An arginine on a β-strand of the target, a Nudix hydrolase from Burkholderiaceae, distinguishes this binding site: the starting nanobody sets aromatic rings against it and an arginine of its own close by. All structures and binding effects described here are computed, not measured.

The target sequence is: MKERATILCRRANKILLVTRPRSRWALPGGTIHSGESPLDAARRELYEETRLDGIALHYAFLFGGLSKRHHVFIADVPRGCKAIASNEITSCRWFGRRRFETLAVSVPTRKIIELVTKMAAG

The starting nanobody is: DVQLQESGGGLVQAGGSLRLSCAASGSISRFLFMGWWRQAPGKEREFVARIFIGGSTELADSVKGRFTISIDSAENTLALQMNRLKPEDTAVYYCFAFNWDYYWGQGTQVTVSS

In silico complex, binder last:
């Protein structure tokens, strides 16, 4: 089973997604290395993919399927911090709720975001 | 829609305590984070405290050690325990919650007299 750190970055009412060439949009994140804490992996992956650094990360929940477990963290990104696609990432962009509804996203990303957005209302 | 309603504000002497509550129309244990902002007359809105879905908290430096933020899942309320109140804590306190959209309460007045 692979352990992944996955980061839900928000700035105002938007969430940050990244994409690789010819790939669906996904939350930033990646594999947790042997001997690496989920928090350290989250910081590392966020920086490697988006150059965001020094952002407080708050553990949210564990999300899992049969082959992968996602340690999901929340980052509240200040307006002055810019996300810059880096490493293997082609683009990183901030998406509002309406745009996200029609966006082609990875299955884990869709499920994680639906969990948090559908949990809010009565 | 999610609706937030604050209660527990009032007039208290310096050194006293108040407990603010925020009731939500939906389950509050499911917001990514909830918290409190305050605004004193003629001043900009100021962050006070928030609690994240995983249980971690952030408090403004000005209230650390005096204020505690918590969630009561059984009562479906967010609480702010305010101890050792100072006149500088006088403000309208707003409950907020975030789950892709921001939701705000109407505010409750806290007045701390000398």
């Amino acid at each position: 089973m692979k352990e992944r750190a996955t980061i839900l970055c928000r700035r105002a009412n938007k969430i940050l997604l990244v994409t690789r060439p010819r790939s669906r949009w996904a939350l930033p994140g990646g594999t947790i290395h042997s001997g690496e804490s989920p928090l350290d992996a989250a910081r590392r992956e966020l920086y490697e993919e988006t150059r965001l650094d020094g952002i407080a990360l708050h553990y949210a929940f564990l999300f899992g399927g049969l082959s992968k477990r996602h340690h999901v963290f929340i980052a509240d990104v200040p307006r002055g911090c810019k996300a810059i696609a880096s490493n293997e990432i082609t683009s990183c962009r901030w998406f509002g709720r309406r745009r996200f509804e029609t966006l082609a996203v990875s299955v884990p990303t869709r499920k994680i975001i639906e969990l948090v957005t559908k949990m809010a209302a009565g | 829609d999610v609706q937030l309603q604050e209660s527990g504000g009032g007039l208290v002497q310096a050194g006293g305590s108040l407990r603010l509550s925020c009731a939500a129309s939906g389950s509050i244990s499911r917001f990514l984070f909830m918290g409190w902002w305050r605004q004193a007359p003629g001043k900009e809105r100021e962050f006070v405290a928030r609690i994240f879905i995983g249980g971690s908290t952030e408090l403004a430096d000005s209230v650390k050690g005096r204020f505690t933020i918590s969630i009561d899942s059984a009562e479906n309320t967010l609480a702010l325990q305010m101890n050792r109140l100072k006149p500088e804590d006088t403000a309208v306190y707003y409950c907020f919650a975030f789950n892709w959209d921001y939701y705000w309460g109407q505010g409750t007045q806290v007045t701390v007299s000398s």

Numbering is sequential along each chain, not by an antibody scheme. The target's Arg10 meets binder Phe33, Phe98 and Tyr102. Nearby, CDR2 lies against the target's strands, while CDR3 reaches its helices. Each mutant is made from, and compared with, the best design so far, called the incumbent.

## Mutant 1: F98W

Under F98W, the predicted affinity rises. In CDR3, Phe98 packs against target Arg10. Tryptophan keeps that contact and adds a hydrogen bond to target Asn13. Its indole offers both a broad face for the arginine and a donor that phenylalanine lacks, which may explain the gain. This mutant becomes the incumbent.

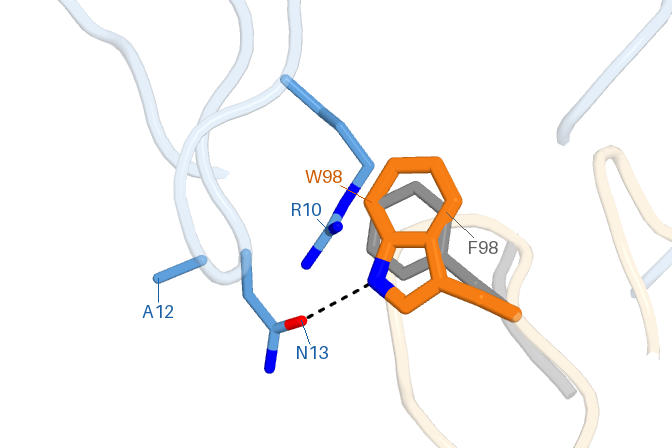
F98W beside target Arg10, Ala12 and Asn13, with the old side chain in gray, the new one in orange and target residues in blue. The close-ups each come from a single predicted structure, whose polar contacts are dashed; the discussion ignores those that don't recur across predictions.

## Mutant 2: R30N/F52L

Relative to the incumbent, R30N/F52L is predicted to bind far worse. Arg30 in CDR1 rests on target Met119 and Ala120, and Phe52 in CDR2 on target His58 and Ile74. The mutant cannot be placed reliably. Both replacements are smaller and could give up packing, but their effects cannot be separated.

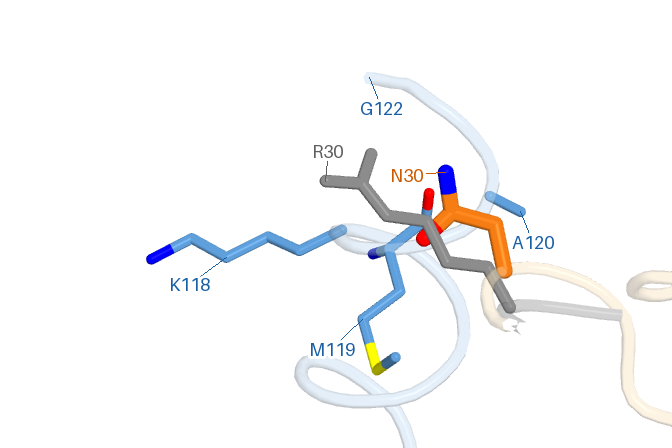
R30N laid onto the incumbent's pose, near target Lys118, Met119 and Ala120.

## Mutant 3: R30S/W98F

Bearing R30S/W98F, the binder is expected to hold the target less strongly. Its position becomes uncertain. Phenylalanine cannot make Trp98's hydrogen bond to target Asn13, and serine probably falls short of target Met119. Since undoing F98W should carry a cost by itself, the result says little about position 30.

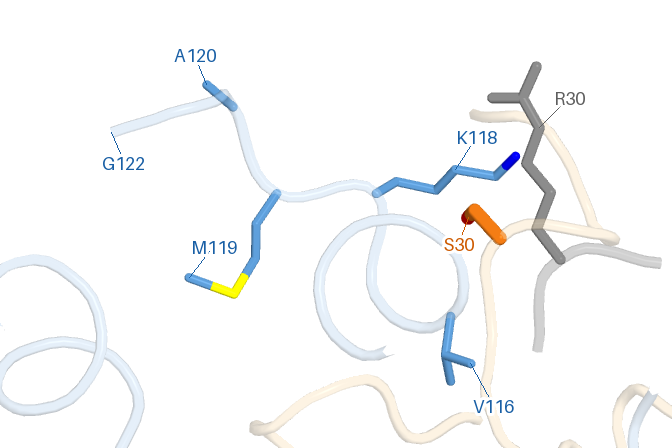
R30S near target Lys118, Met119 and Ala120.

## Mutant 4: G54Y

If G54Y is made, modelled binding becomes much worse. Gly54 in CDR2 only grazes target Tyr59 and Ala60, and the mutant has no dependable orientation. A bulky ring may not fit where the loop passes so close to the strand.

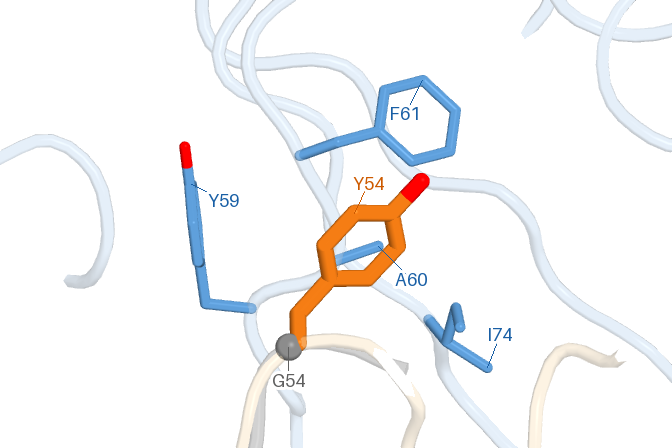
G54Y laid onto the incumbent's pose, near target Tyr59, Ala60 and Phe61.

## Mutant 5: F52H

Under F52H, the computed affinity drops steeply. The model no longer settles on a complex. Histidine keeps a flat ring at Phe52's place against target His58 and Ile74, but it is smaller and more polar. This lone substitution suggests that the patch needs hydrophobic surface as well as a ring.

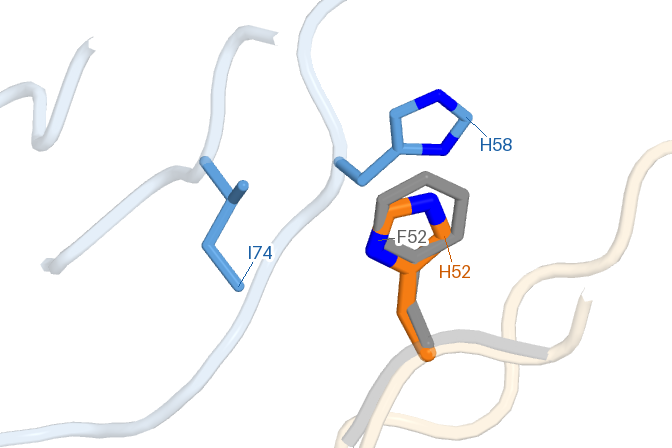
F52H laid onto the incumbent's pose, with target His58 and Ile74.

## Mutant 6: F52Y/I53N

Compared with the incumbent, F52Y/I53N is predicted to bind far worse. Tyrosine adds a hydroxyl to the ring lying on target His58 and Ile74, while asparagine puts an amide where Ile53 touches target Ala60. No clear binding mode emerges. Either polar group could be costly to bury.

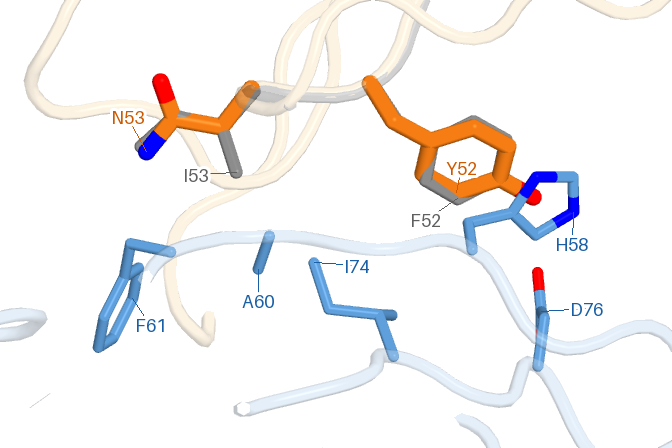
F52Y/I53N laid onto the incumbent's pose, near target His58, Ala60 and Ile74.

## Mutant 7: R30P/R50G

With R30P/R50G, the binder is expected to attach much less strongly. The docking is unreliable. Glycine removes the salt bridge from CDR2 Arg50 to target Asp76, though it also relieves the like-charge approach to target Arg10. Proline replaces the long side chain on target Met119 and constrains CDR1. Either substitution could be responsible.

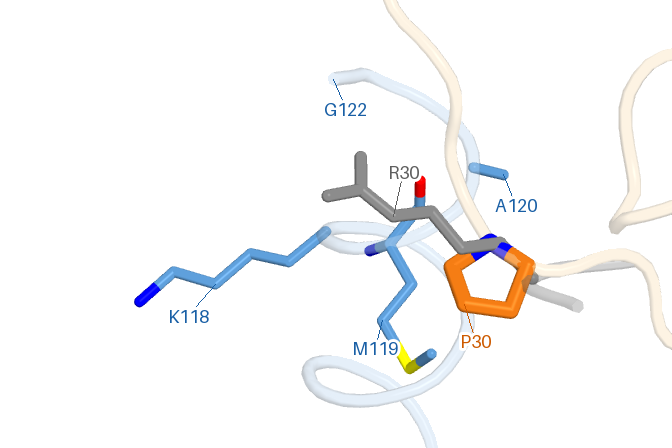
R30P laid onto the incumbent's pose, near target Lys118, Met119 and Ala120.

## Mutant 8: N99K/W100T

If N99K/W100T is introduced, predicted binding is far poorer. In CDR3, Asn99 hydrogen-bonds to the backbone of target Val116, and Trp100 nestles among target Ile15, Gly96, Arg97 and Phe100. The mutant finds no convincing fit. Threonine could hardly fill the indole's space, and lysine brings positive charge near target Arg97, so both are plausible causes.

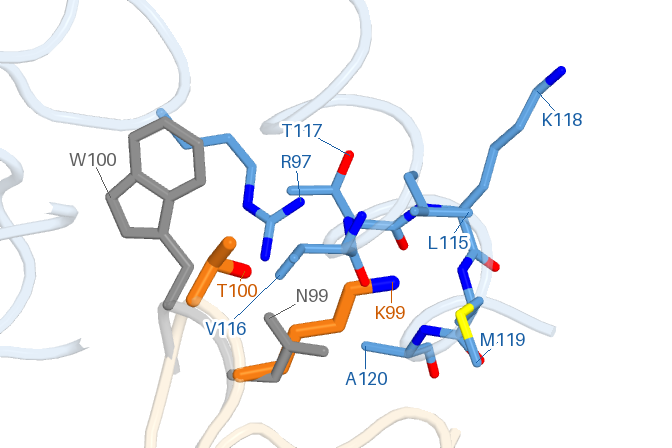
N99K/W100T laid onto the incumbent's pose, near target Arg97, Val116 and Thr117.

## Mutant 9: E58P

Under E58P, the modelled affinity falls sharply. Binder Glu58 packs against target His58 and hydrogen-bonds to it; with proline, the arrangement of the chains is unresolved. Proline lacks the carboxylate and may also distort the binder's strand, so the loss need not reflect the hydrogen bond alone.

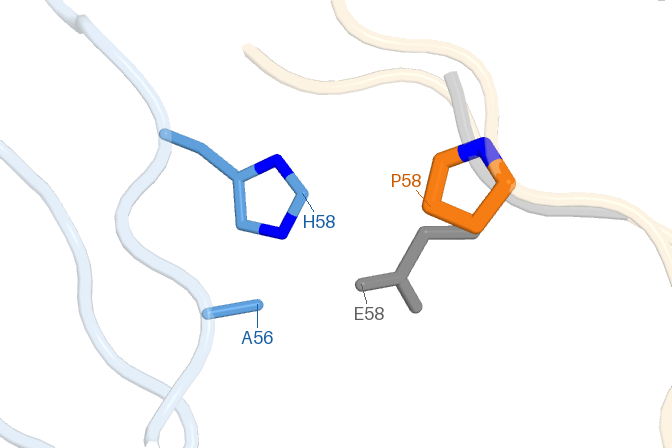
E58P laid onto the incumbent's pose, near target Ala56 and His58.

## Mutant 10: G26N/G54D

Relative to the incumbent, G26N/G54D is predicted to bind better. Gly26 in CDR1 has no lasting contact, whereas Asn26 packs on target Ala120 and hydrogen-bonds to its backbone. Asp54 rests against target His58, where glycine merely brushed Tyr59 and Ala60.

Binder Phe31 also gains target Ala120, while binder Glu58 lets go of His58 and Leu32 leaves target Leu8. The new contacts apparently outweigh the lost ones, though this comparison cannot divide the credit. Both substitutions enter the incumbent.

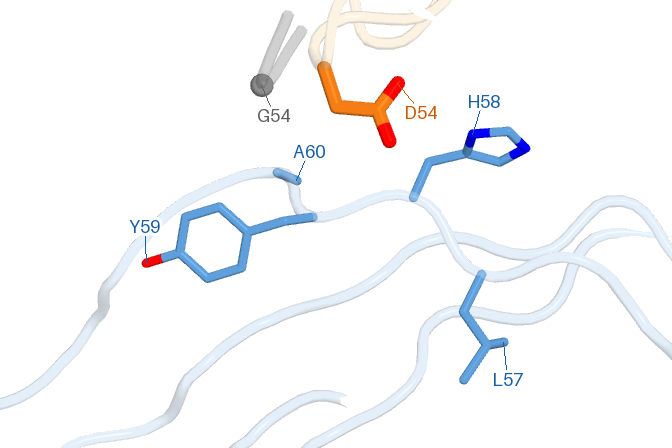
G54D beside target His58, Tyr59 and Ala60.

## Mutant 11: N26S/I53T

Carrying N26S/I53T, the binder is expected to bind much more weakly. Its placement is in doubt. Serine may be too short for Asn26's bond to the target Ala120 backbone, and threonine offers target Ala60 less hydrophobic surface than Ile53. As with I53N, a second substitution obscures the role of position 53.

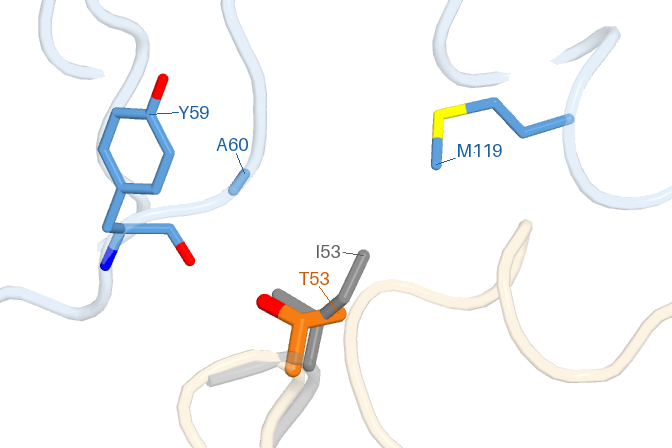
I53T laid onto the incumbent's pose, near target Tyr59, Ala60 and Met119.

## Mutant 12: F52Y/N99S

If F52Y/N99S is made, the model predicts worse binding. Tyr52 still packs on target His58. Ser99 keeps the hydrogen bond to the target Val116 backbone and the contact with Ala120, but no longer packs on Val116. Binder Phe33 and Trp98 gain target Ile74, while Arg50 loses its packing on target Asp76. These mixed changes point to no clear cause.

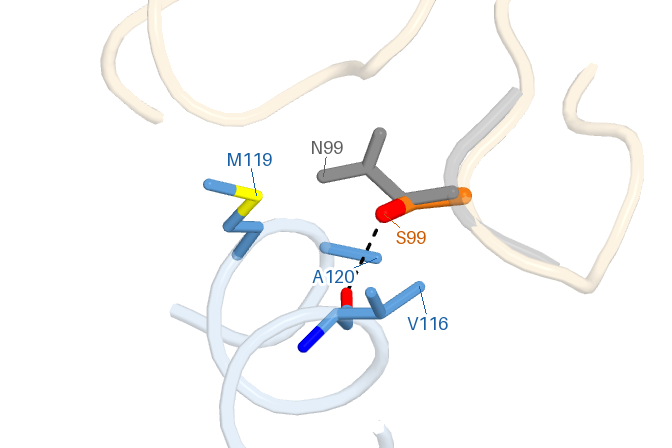
N99S near target Val116, Met119 and Ala120.

## Mutant 13: L32M/Y102G

Under L32M/Y102G, the predicted affinity declines greatly. Leu32 in CDR1 sits against target Ile74 and Val116, and Tyr102 in CDR3 hydrogen-bonds to target Arg10. The mutant yields no trustworthy complex. Glycine eliminates the tyrosine side chain and methionine reshapes a hydrophobic contact; either might matter.

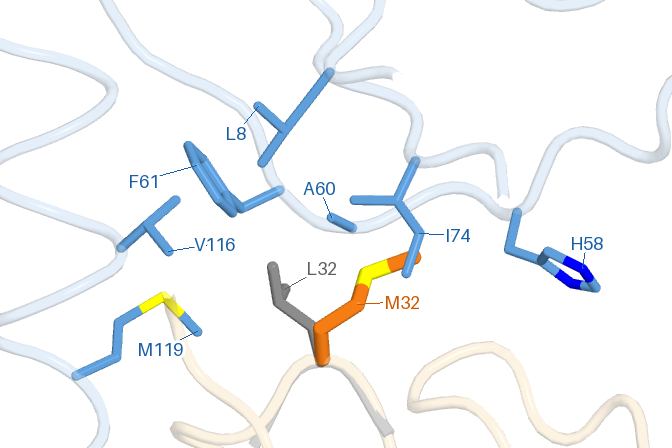
L32M laid onto the incumbent's pose, near target Leu8, Ile74 and Val116.

## Mutant 14: D54G

Against the incumbent, D54G is computed to bind worse. Asp54's contact with target His58 gives way to a faint one with Tyr59 and Ala60, and the binder shifts. Its Arg30, Leu32 and Ile53 gain target Lys118, Leu8 and Val116, respectively. However, Phe31 and Asn99 leave target Ala120, and Asn99 loses its bond to the Val116 backbone. Aspartate therefore helps in this background, perhaps by supporting a pose that suits Asn99.

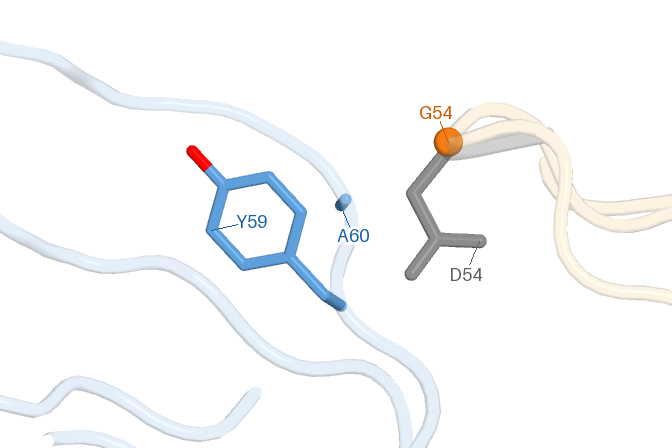
D54G near target Tyr59 and Ala60, with the old binder laid onto the new pose.

## Mutant 15: L32M

Bearing L32M alone, the binder is predicted to bind much less strongly. No well-defined pose remains. In this incumbent, the longer, unbranched methionine may fit poorly where Leu32 meets target Ile74 and Val116. It is enough to account for the L32M/Y102G result, leaving the importance of Tyr102 open.

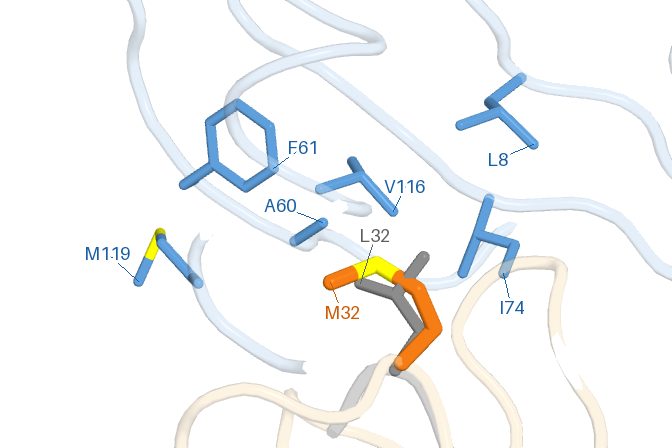
L32M near target Leu8, Ile74 and Val116.

## Mutant 16: L32M/W100F

If L32M/W100F is made, expected binding is far worse. The interface is again poorly defined. Phenylalanine lacks the donor with which Trp100 bonds to the target Asn13 backbone, and offers less surface to target Ile15, Phe100 and Ile113. Yet L32M causes a large loss here unaided, so the cost of W100F is unknown.

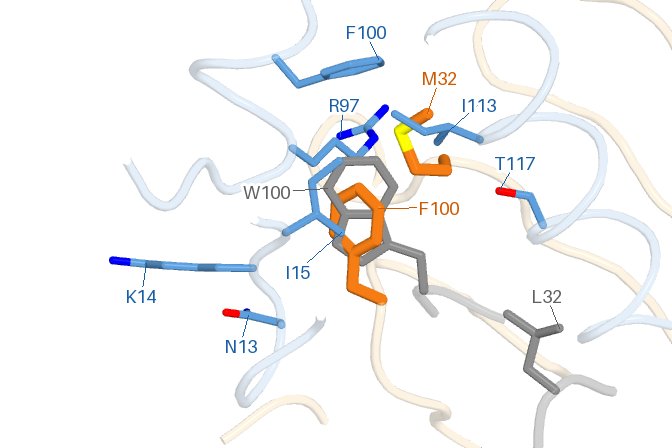
L32M/W100F, with target Asn13, Ile15, Phe100 and Ile113 among the residues shown.

## Mutant 17: F33H/R50L

Under F33H/R50L, the computed affinity is much lower. The model cannot orient the binder with assurance. Histidine makes the CDR1 ring against target Arg10 smaller and more polar, and leucine cannot reproduce Arg50's salt bridge to target Asp76. Like R50G, this hints that the charge pair matters, without isolating it.

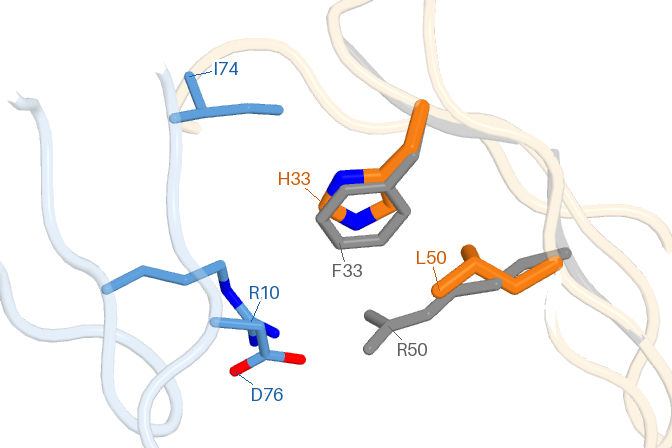
F33H/R50L laid onto the incumbent's pose, with target Arg10, Ile74 and Asp76.

## Mutant 18: D54G/N99S

Relative to the incumbent, D54G/N99S is predicted to bind better. Gly54 gives up target His58 and the binder shifts. Ser99 hydrogen-bonds to the backbone of target Thr117, replacing Asn99's bond to Val116. Binder Leu32 gains target Leu8 and Arg10, and Ile53 gains Val116. Meanwhile, Asn26 and Trp100 lose their bonds to the target backbone, and Phe31 leaves target Ala120.

Because D54G alone ranks worse, serine makes the difference in this background. Its shorter side chain plausibly suits the shifted pose, finding a backbone partner where asparagine loses one. This mutant becomes the incumbent.

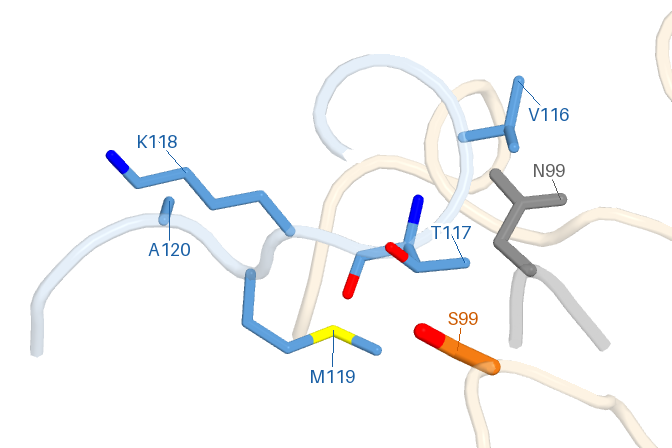
N99S near target Val116, Thr117 and Lys118.

## Mutant 19: L32M/R50K

With L32M/R50K, the binder holds the target with about the same predicted strength. Met32 keeps leucine's contacts with target Leu8, Arg10, Ile74 and Val116, and adds a backbone-to-backbone hydrogen bond with Val116. Lys50 preserves the salt bridge to target Asp76, while the packing on that residue passes to binder Phe52. Methionine's cost thus depends on context: the shifted pose or the accompanying lysine may accommodate it. The incumbent is retained.

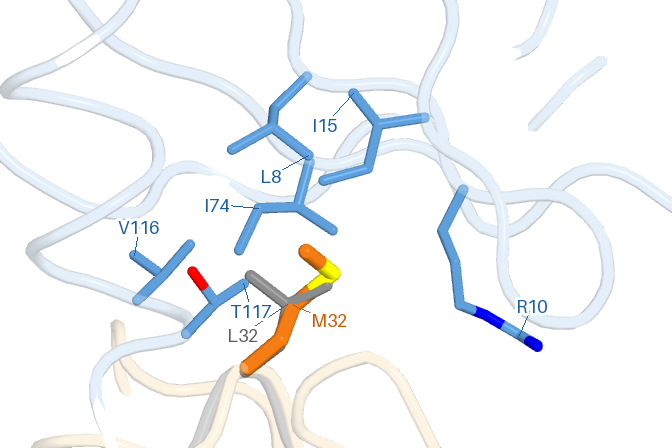
L32M near target Leu8, Arg10, Ile74 and Val116.

## The resulting design

The best design overall is mutant 18, which carries G26N/F98W/N99S relative to the start. It is predicted to bind far better than the starting nanobody, with a confidently modelled interface. Asn26 makes no steady contact in this pose, so its contribution is uncertain.

Its sequence is: DVQLQESGGGLVQAGGSLRLSCAASNSISRFLFMGWWRQAPGKEREFVARIFIGGSTELADSVKGRFTISIDSAENTLALQMNRLKPEDTAVYYCFAWSWDYYWGQGTQVTVSS

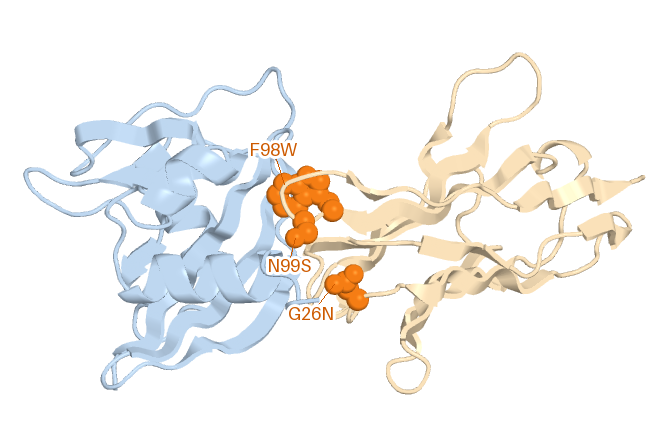
The whole final complex, with the target in pale blue, the binder in pale orange and side chains that differ from the start as orange spheres.

## What the target wants

The predictions favor aromatic side chains around target Arg10, particularly tryptophan at binder position 98, which also bonds to target Asn13. They favor hydrophobic packing on the target's strands: Phe52 against His58 and Ile74, and Leu32 against Leu8, Ile74 and Val116. Binder Ile53 on target Ala60, Trp100 between target Ile15 and Phe100, and the Arg30, Phe33 and Tyr102 contacts are sensible to keep, although none is tested alone.

Among polar contacts, the models favor a positive charge at binder position 50 for target Asp76, and hydrogen-bonding groups at 56 and 58 for target His58. Positions 54 and 99 are best chosen together: glycine with serine ranks highest, followed by aspartate with asparagine. The substitutions to avoid on these predictions are histidine at 52, tyrosine at 54 and proline at 58, while methionine at 32 is tolerated in only one of the backgrounds tried.